# Minibinder substitutions against a bAvd-like domain-containing protein

The target is a bAvd-like domain-containing protein from Bacteria candidate phyla.

Target sequence: MNIVPHIPKGARYTIGARIENKLLDLLELGYIAYFSKKENKIEKVSECIFLLDTIKFIIPVAWDAKFVSHKQFEEISLKLEEIGRMLGGWKNKLENPEKKNRDFS

Starting binder and first reference: MSEIERKIVEIKKILKKAEKAPPEEALDLRMGILILTLQTLDLAMKSGDGKLWKKTVKRLIKIMRKFKKLFEKNIKEAEEEEAAEQ

Predicted starting complex, target first:
């Protein structure tokens, strides 16, 4: 999404809703992954990573449009990176089970 | 009380405040809920405890669904306002 200098009034709510919907999708897929068989877990975790990456692309747009403060932007970005590393680690454990010692499921 | 539980309690408090807030204050509260939700998810994943993770994610889903309903009104009002300007 590309932001123009004069953002329509509804855009602030729409961008917020997009972030929230993607986060909700991620939470729902993560919950389903917990109950899934191993091969399906890999697919669900990969979808969670994709959704997280989508949020990462939306957040700078929200910051540029003044919907989040610099401090909020930094905190959100930090947590998205940390969660991303852990989802990546989860996926790697599922793909390489000989190294599995900790698991969310 | 665990840190995860403290953050979930805080999210619920902010959600209740947002229900009665004017639209601009509600937006700031939305970002606060987003940050707390991400922090809570991060803590649950760092715990390495699958049962805690499952329980936490289920609670966050319930909260986010209520959050989504709350702000559907704001989206509707903004869309109606923009349509009226056209």
């Amino acid at each position: 999404m590309n932001i123009v200098p004069h953002i329509p009034k509804g855009a602030r709510y729409t961008i917020g809703a997009r972030i929230e919907n993607k986060l909700l999708d991620l939470l729902e897929l993560g919950y389903i992954a917990y109950f899934s068989k191993k091969e399906n877990k890999i697919e669900k975790v990969s979808e969670c990573i994709f959704l997280l990456d989508t949020i990462k692309f939306i957040i700078p747009v929200a910051w540029d449009a003044k919907f989040v403060s610099h401090k909020q932007f930094e905190e959100i970005s930090l947590k998205l990176e940390e969660i991303g590393r852990m989802l990546g680690g989860w996926k790697n454990k599922l793909e390489n089970p000989e190294k599995k010692n900790r698991d969310f499921s | 009380m665990s840190e995860i539980e403290r953050k979930i309690v805080e999210i619920k408090k902010i959600l209740k405040k947002a229900e009665k807030a004017p639209p601009e204050e509600a937006l700031d509260l939305r970002m606060g809920i987003l940050i707390l939700t991400l922090q809570t998810l991060d803590l649950a994943m760092k715990s390495g405890d699958g049962k805690l993770w499952k329980k936490t994610v289920k609670r966050l889903i319930k909260i986010m669904r209520k959050f989504k309903k709350l702000f559907e009104k704001n989206i509707k009002e903004a869309e109606e306002e923009e349509a009226a300007e056209q």

All structures and binding effects here are model predictions, and experiments might show otherwise.

## Trial 1: Met45Ile and Met64Ala

Met45Ile with Met64Ala is predicted to impair binding greatly. In the reference, binder Met45 touches target Met86, Leu87 and Phe104, while binder Met64 meets target Glu20 and Leu23. Shorter side chains may leave gaps there, but the variant cannot be placed reliably, and neither substitution can be blamed alone.

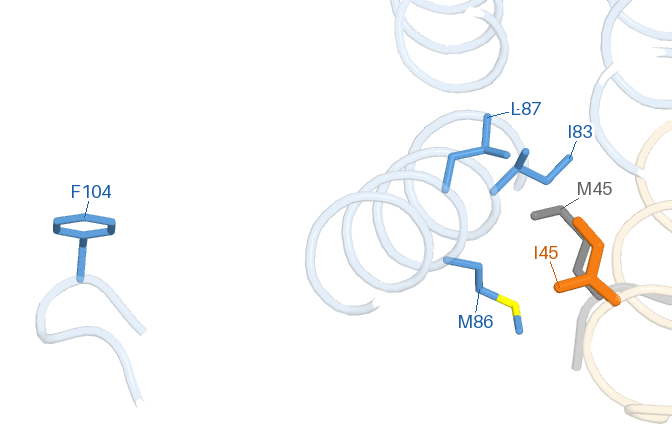
Met45Ile (old side chain gray, new orange) with target Ile83, Met86, Leu87 and Phe104 (blue). In every panel, a dashed line is a polar contact in that particular model; the text counts only contacts that most of the models share.

## Trial 2: Arg65Glu

The calculation strongly disfavors Arg65Glu. Both side chains touch target Leu24, but arginine forms a salt bridge with target Glu28, whereas glutamate puts another negative charge beside it. Exchanging attraction for repulsion probably explains the penalty.

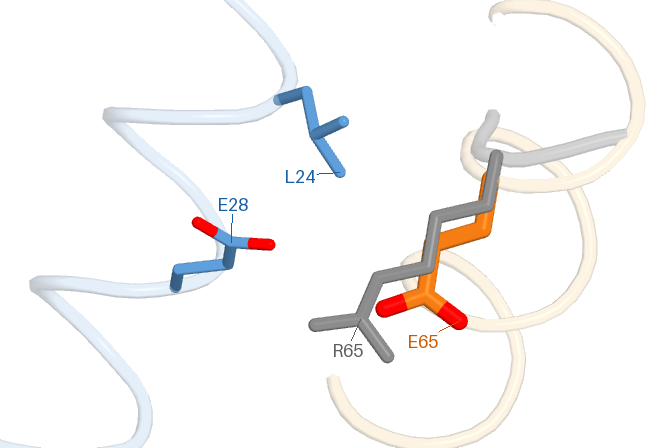
Arg65Glu beside target Leu24 and Glu28.

## Trial 3: Phe71Ala

Phe71Ala is predicted to be highly beneficial, and the variant becomes the reference. The phenylalanine has no consistent partner on the target, while alanine rests against target Ala17. Elsewhere, binder Pro23 gains contact with target Tyr13, and binder Asp28 hydrogen-bonds to target Gln72. Removing the bulky ring may let the helices settle closer to the target.

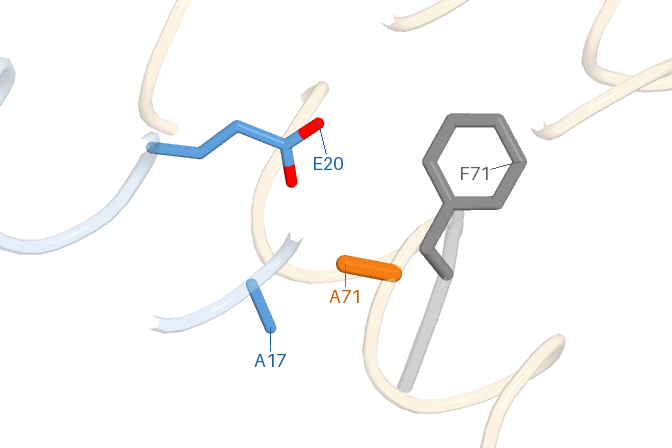
Phe71Ala near target Ala17 and Glu20.

## Trial 4: Ala71Leu and Ile75Thr

Together, Ala71Leu and Ile75Thr are expected to hurt substantially. Leucine meets target Glu20 instead of Ala17, and threonine keeps target Tyr13 but loses Thr14. A preference for a small residue at binder position 71 would fit both this trial and trial 3, although the more polar threonine may contribute.

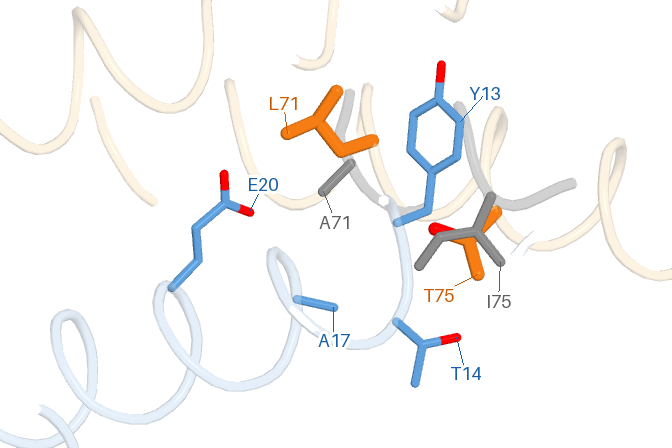
Ala71Leu and Ile75Thr with target Tyr13, Thr14, Ala17 and Glu20.

## Trial 5: Ile35Leu

Ile35Leu is predicted to be neutral, so the reference stands. Leucine retains contact with target Glu75 and Ile76 while losing Gln72. This site seems to accept either branching pattern in a hydrophobic side chain of this size.

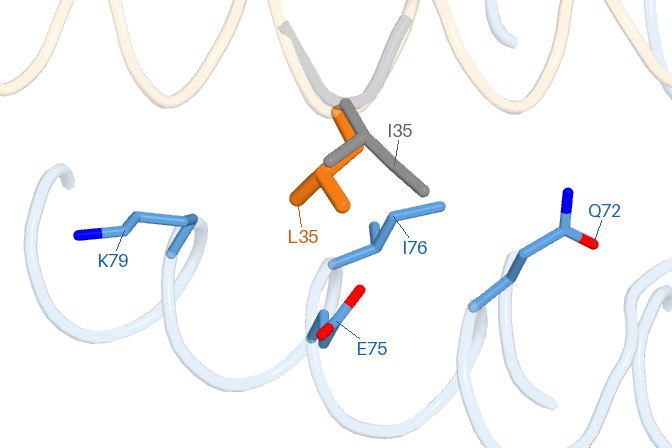
Ile35Leu among target Gln72, Glu75, Ile76 and Lys79.

## Trial 6: Arg65Met

By the score, Arg65Met is inferior to the reference. Methionine preserves the contact with target Leu24 but cannot form the salt bridge to target Glu28. Taken with trial 2, this suggests that the positive charge itself is useful, beyond simply avoiding repulsion.

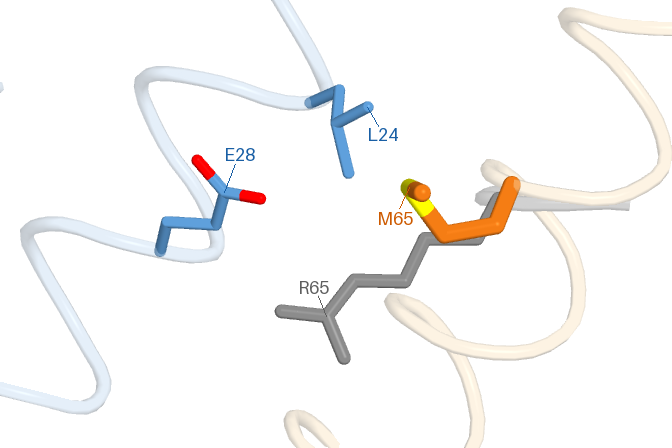
Arg65Met beside target Leu24 and Glu28.

## Trial 7: Arg30Ser and Met64Trp

Combining Arg30Ser with Met64Trp is predicted to be strongly deleterious. Serine offers target Glu20 a hydrogen bond in place of arginine's salt bridge. Tryptophan still meets target Glu20 and Leu23, but reaches target Leu27 instead of Leu24. The lost charge pairing, the bulk of the ring, or both could be responsible.

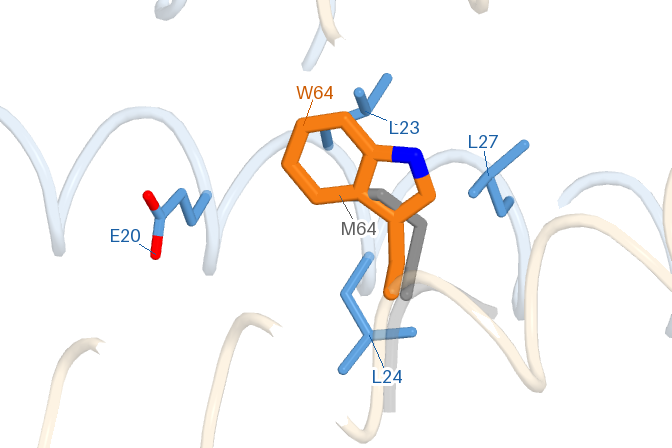
Met64Trp with target Glu20, Leu23, Leu24 and Leu27.

## Trial 8: Asp42Ser and Ile61Met

Asp42Ser plus Ile61Met is heavily disfavored by the calculation. Serine replaces an unfavorable charge pairing with target Glu82 by a hydrogen bond, but gives up the salt bridge to target Lys79. Methionine loses isoleucine's contact with target Leu24. Either loss might outweigh the relief from repulsion.

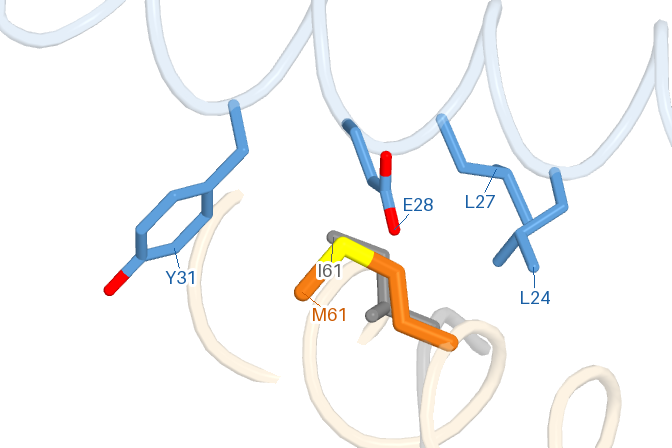
Ile61Met with target Leu24, Leu27, Glu28 and Tyr31.

## Trial 9: Leu34Phe

Predicted binding is essentially unchanged by Leu34Phe, which is not kept. The ring maintains contact with target Ile19 and Ile76 and adds Glu20 and Leu23. Losses elsewhere, including the hydrogen bond from binder Asp28 to target Gln72, may offset the extra packing.

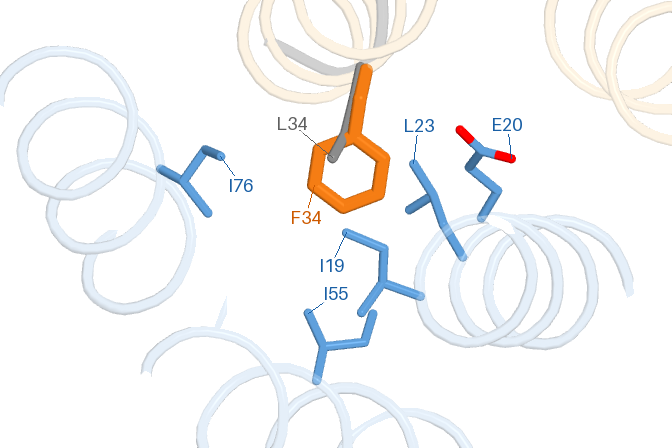
Leu34Phe among target Ile19, Glu20, Leu23, Ile55 and Ile76.

## Trial 10: Gly50Pro and Lys54Glu

Gly50Pro with Lys54Glu is predicted to impair binding. Proline, like glycine, only grazes target Tyr34. Glutamate keeps lysine's contacts with target Tyr31, Tyr34 and Phe35 and adds a hydrogen bond to that Tyr31. These local contacts do not explain the decline.

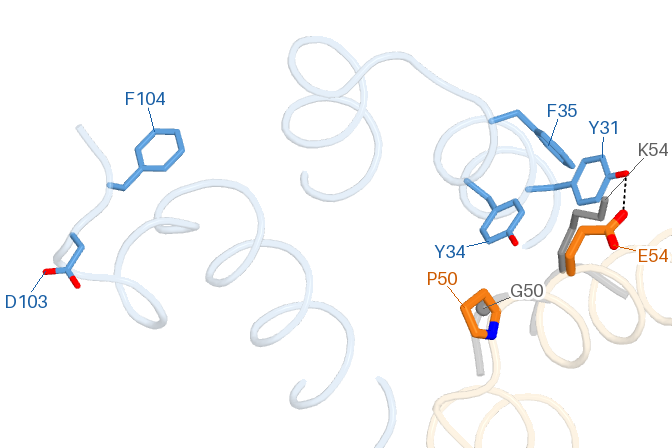
Gly50Pro and Lys54Glu near target Tyr31, Tyr34, Phe35, Asp103 and Phe104.

## Trial 11: Met64His and Glu82Gln

The variant carrying Met64His and Glu82Gln is far inferior by the score. Histidine hydrogen-bonds to target Glu20 and touches target Leu27, but leaves Leu23 and Leu24, a patch that may suit a nonpolar residue better. Glutamine loses the hydrogen bond to the backbone of target Lys9 and only brushes target Pro8. The two effects cannot be separated.

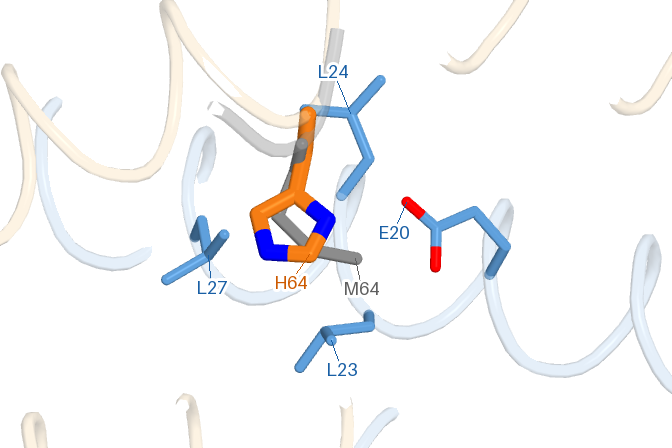
Met64His with target Glu20, Leu23, Leu24 and Leu27.

## Trial 12: Asp42Lys and Leu60Ala

Asp42Lys and Leu60Ala together are expected to hurt severely. No dependable binding arrangement emerges for this variant. In the reference, binder Asp42 pairs with target Lys79 and binder Leu60 lies against target Leu27, so charge reversal and lost hydrophobic contact are both plausible causes.

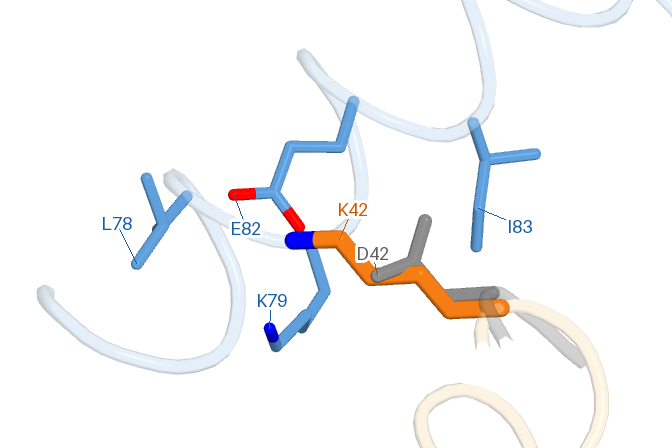
Asp42Lys overlaid on the reference pose, with target Leu78, Lys79, Glu82 and Ile83.

## Trial 13: Asp28Lys and Lys54Ala

Asp28Lys with Lys54Ala is predicted to improve binding, and both enter the reference. Binder Lys28 gives up the hydrogen bond to target Gln72 and finds no lasting partner. Alanine keeps target Tyr34 and Phe35 while losing Tyr31, and the backbone of binder Gly50 gains a hydrogen bond to target Tyr34. A small, uncharged residue may fit this aromatic patch better, but neither substitution is tested alone.

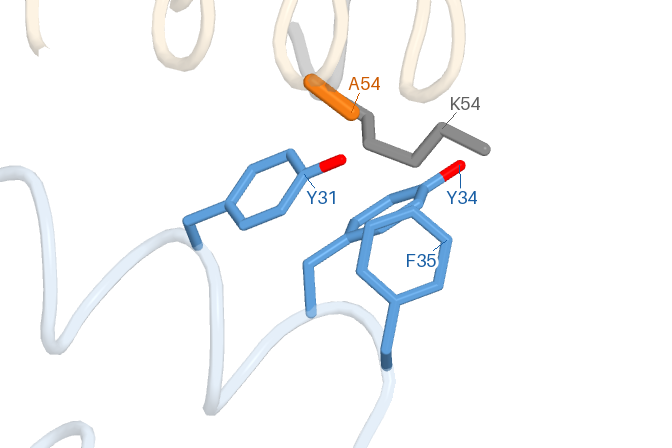
Lys54Ala beside target Tyr31, Tyr34 and Phe35.

## Trial 14: Leu34Val

The calculation is indifferent to Leu34Val, and leucine stays. Both residues touch target Ile19. Together with trial 9, this suggests that binder position 34 tolerates hydrophobic side chains of quite different sizes.

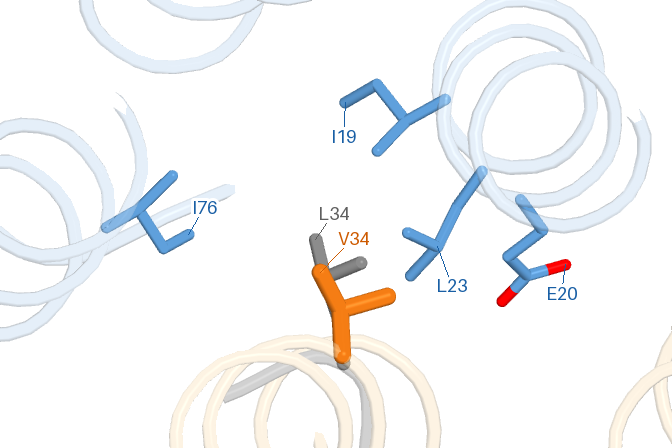
Leu34Val among target Ile19, Glu20, Leu23 and Ile76.

## Trial 15: Glu24Met and Phe67Val

Glu24Met plus Phe67Val is favored by the calculation and becomes the reference. Glutamate's salt bridge to target Arg12 gives way to methionine lying against target Arg12 and Tyr13, with a backbone hydrogen bond to that tyrosine. Valine makes firmer contact with target Glu20 than phenylalanine does. Closer nonpolar packing at either site could account for the gain.

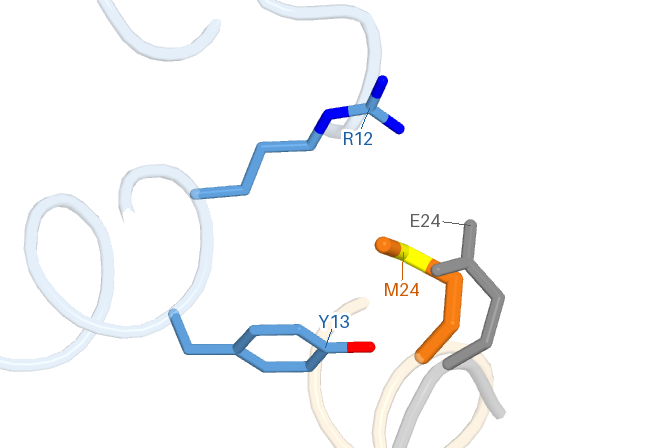
Glu24Met beside target Arg12 and Tyr13.

## Trial 16: Gly50Phe and Ile61Tyr

Gly50Phe with Ile61Tyr is expected to make little difference, and neither is kept. Phenylalanine rests against target Tyr34, which glycine scarcely reaches. Tyrosine keeps target Leu27 and Glu28 and exchanges Tyr31 for Leu24. Both rings may be tolerated, or their effects may cancel.

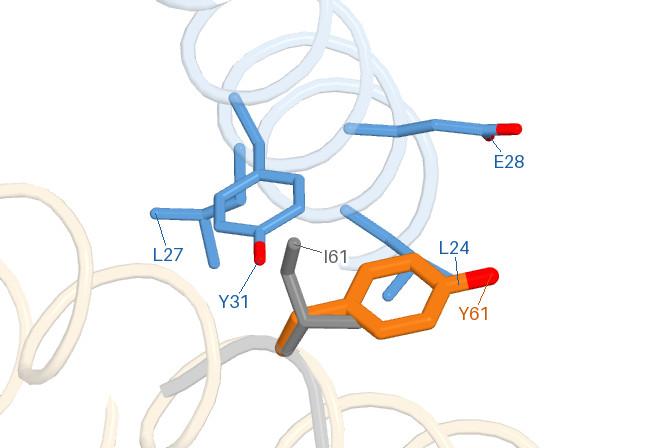
Ile61Tyr with target Leu24, Leu27, Glu28 and Tyr31.

## Trial 17: Asp42Leu and Asp49Thr

Asp42Leu and Asp49Thr are jointly predicted to be very deleterious. Leucine loses the salt bridge to target Lys79 and instead meets target Ile83, Met86, Leu87 and Trp90 as the binder shifts. Threonine, in a binder loop, only skims target Tyr34. The shift also disrupts contacts with target Arg12 and Tyr13, so the new hydrophobic packing may come at the expense of the overall fit.

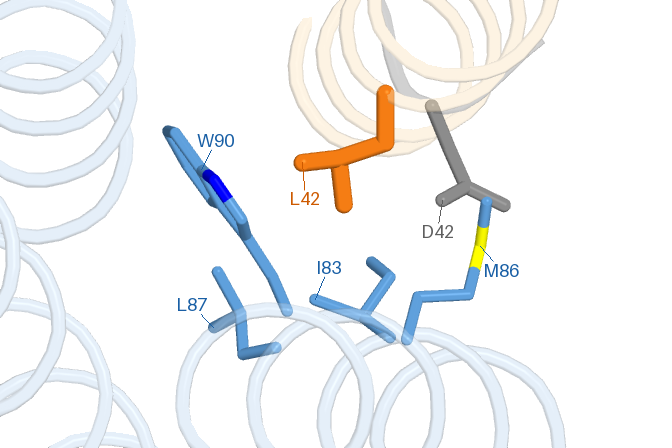
Asp42Leu, with the old binder overlaid on the new pose, near target Ile83, Met86, Leu87 and Trp90.

## The resulting design

The best design by the score comes from trial 15 and is predicted to bind far better than the start. It carries Glu24Met, Asp28Lys, Lys54Ala, Phe67Val and Phe71Ala.

Final sequence: MSEIERKIVEIKKILKKAEKAPPMEALKLRMGILILTLQTLDLAMKSGDGKLWAKTVKRLIKIMRKVKKLAEKNIKEAEEEEAAEQ

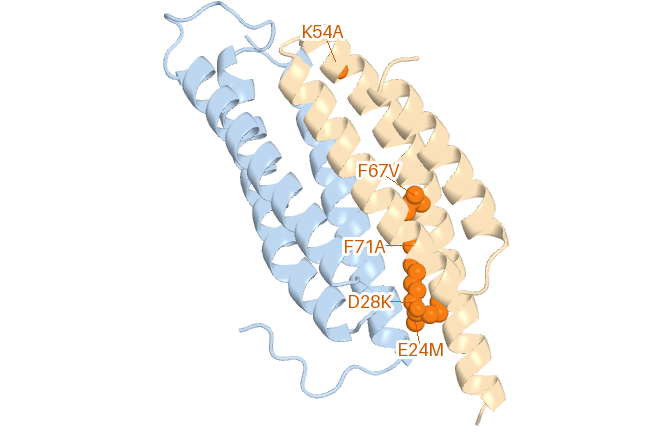
The final complex, with the target pale blue, the binder pale orange and side chains that differ from the start as orange spheres.

## What the target wants from a binder

The predictions favor a hydrophobic face formed by the binder's second and third helices. Binder Leu38, Leu41 and Met45 cover a patch that includes target Leu23, Ile76, Ile83 and Met86. Binder Trp53, Val57, Leu60 and Ile61 cover target Leu27, Tyr31, Tyr34 and Trp90. Several of these binder residues are never varied, so their importance is inferred from contacts alone. Binder positions 34 and 35 accept the hydrophobic alternatives tried.

Around this face, the calculation favors complementary charges. The clearest case is binder Arg65 opposite target Glu28. Paired substitutions also support keeping binder Arg30 opposite target Glu20 and binder Asp42 opposite target Lys79.

A small side chain is strongly favored at binder position 71, where alanine faces target Ala17. Binder Ala54 with Lys28, and Met24 with Val67, are favored as pairs.

The predictions argue against bulk at binder position 71 and against removing or reversing the charge of binder Arg65. Replacing binder Asp42 or Met64 also looks risky: every such variant is predicted to bind far worse, although each carries a second substitution.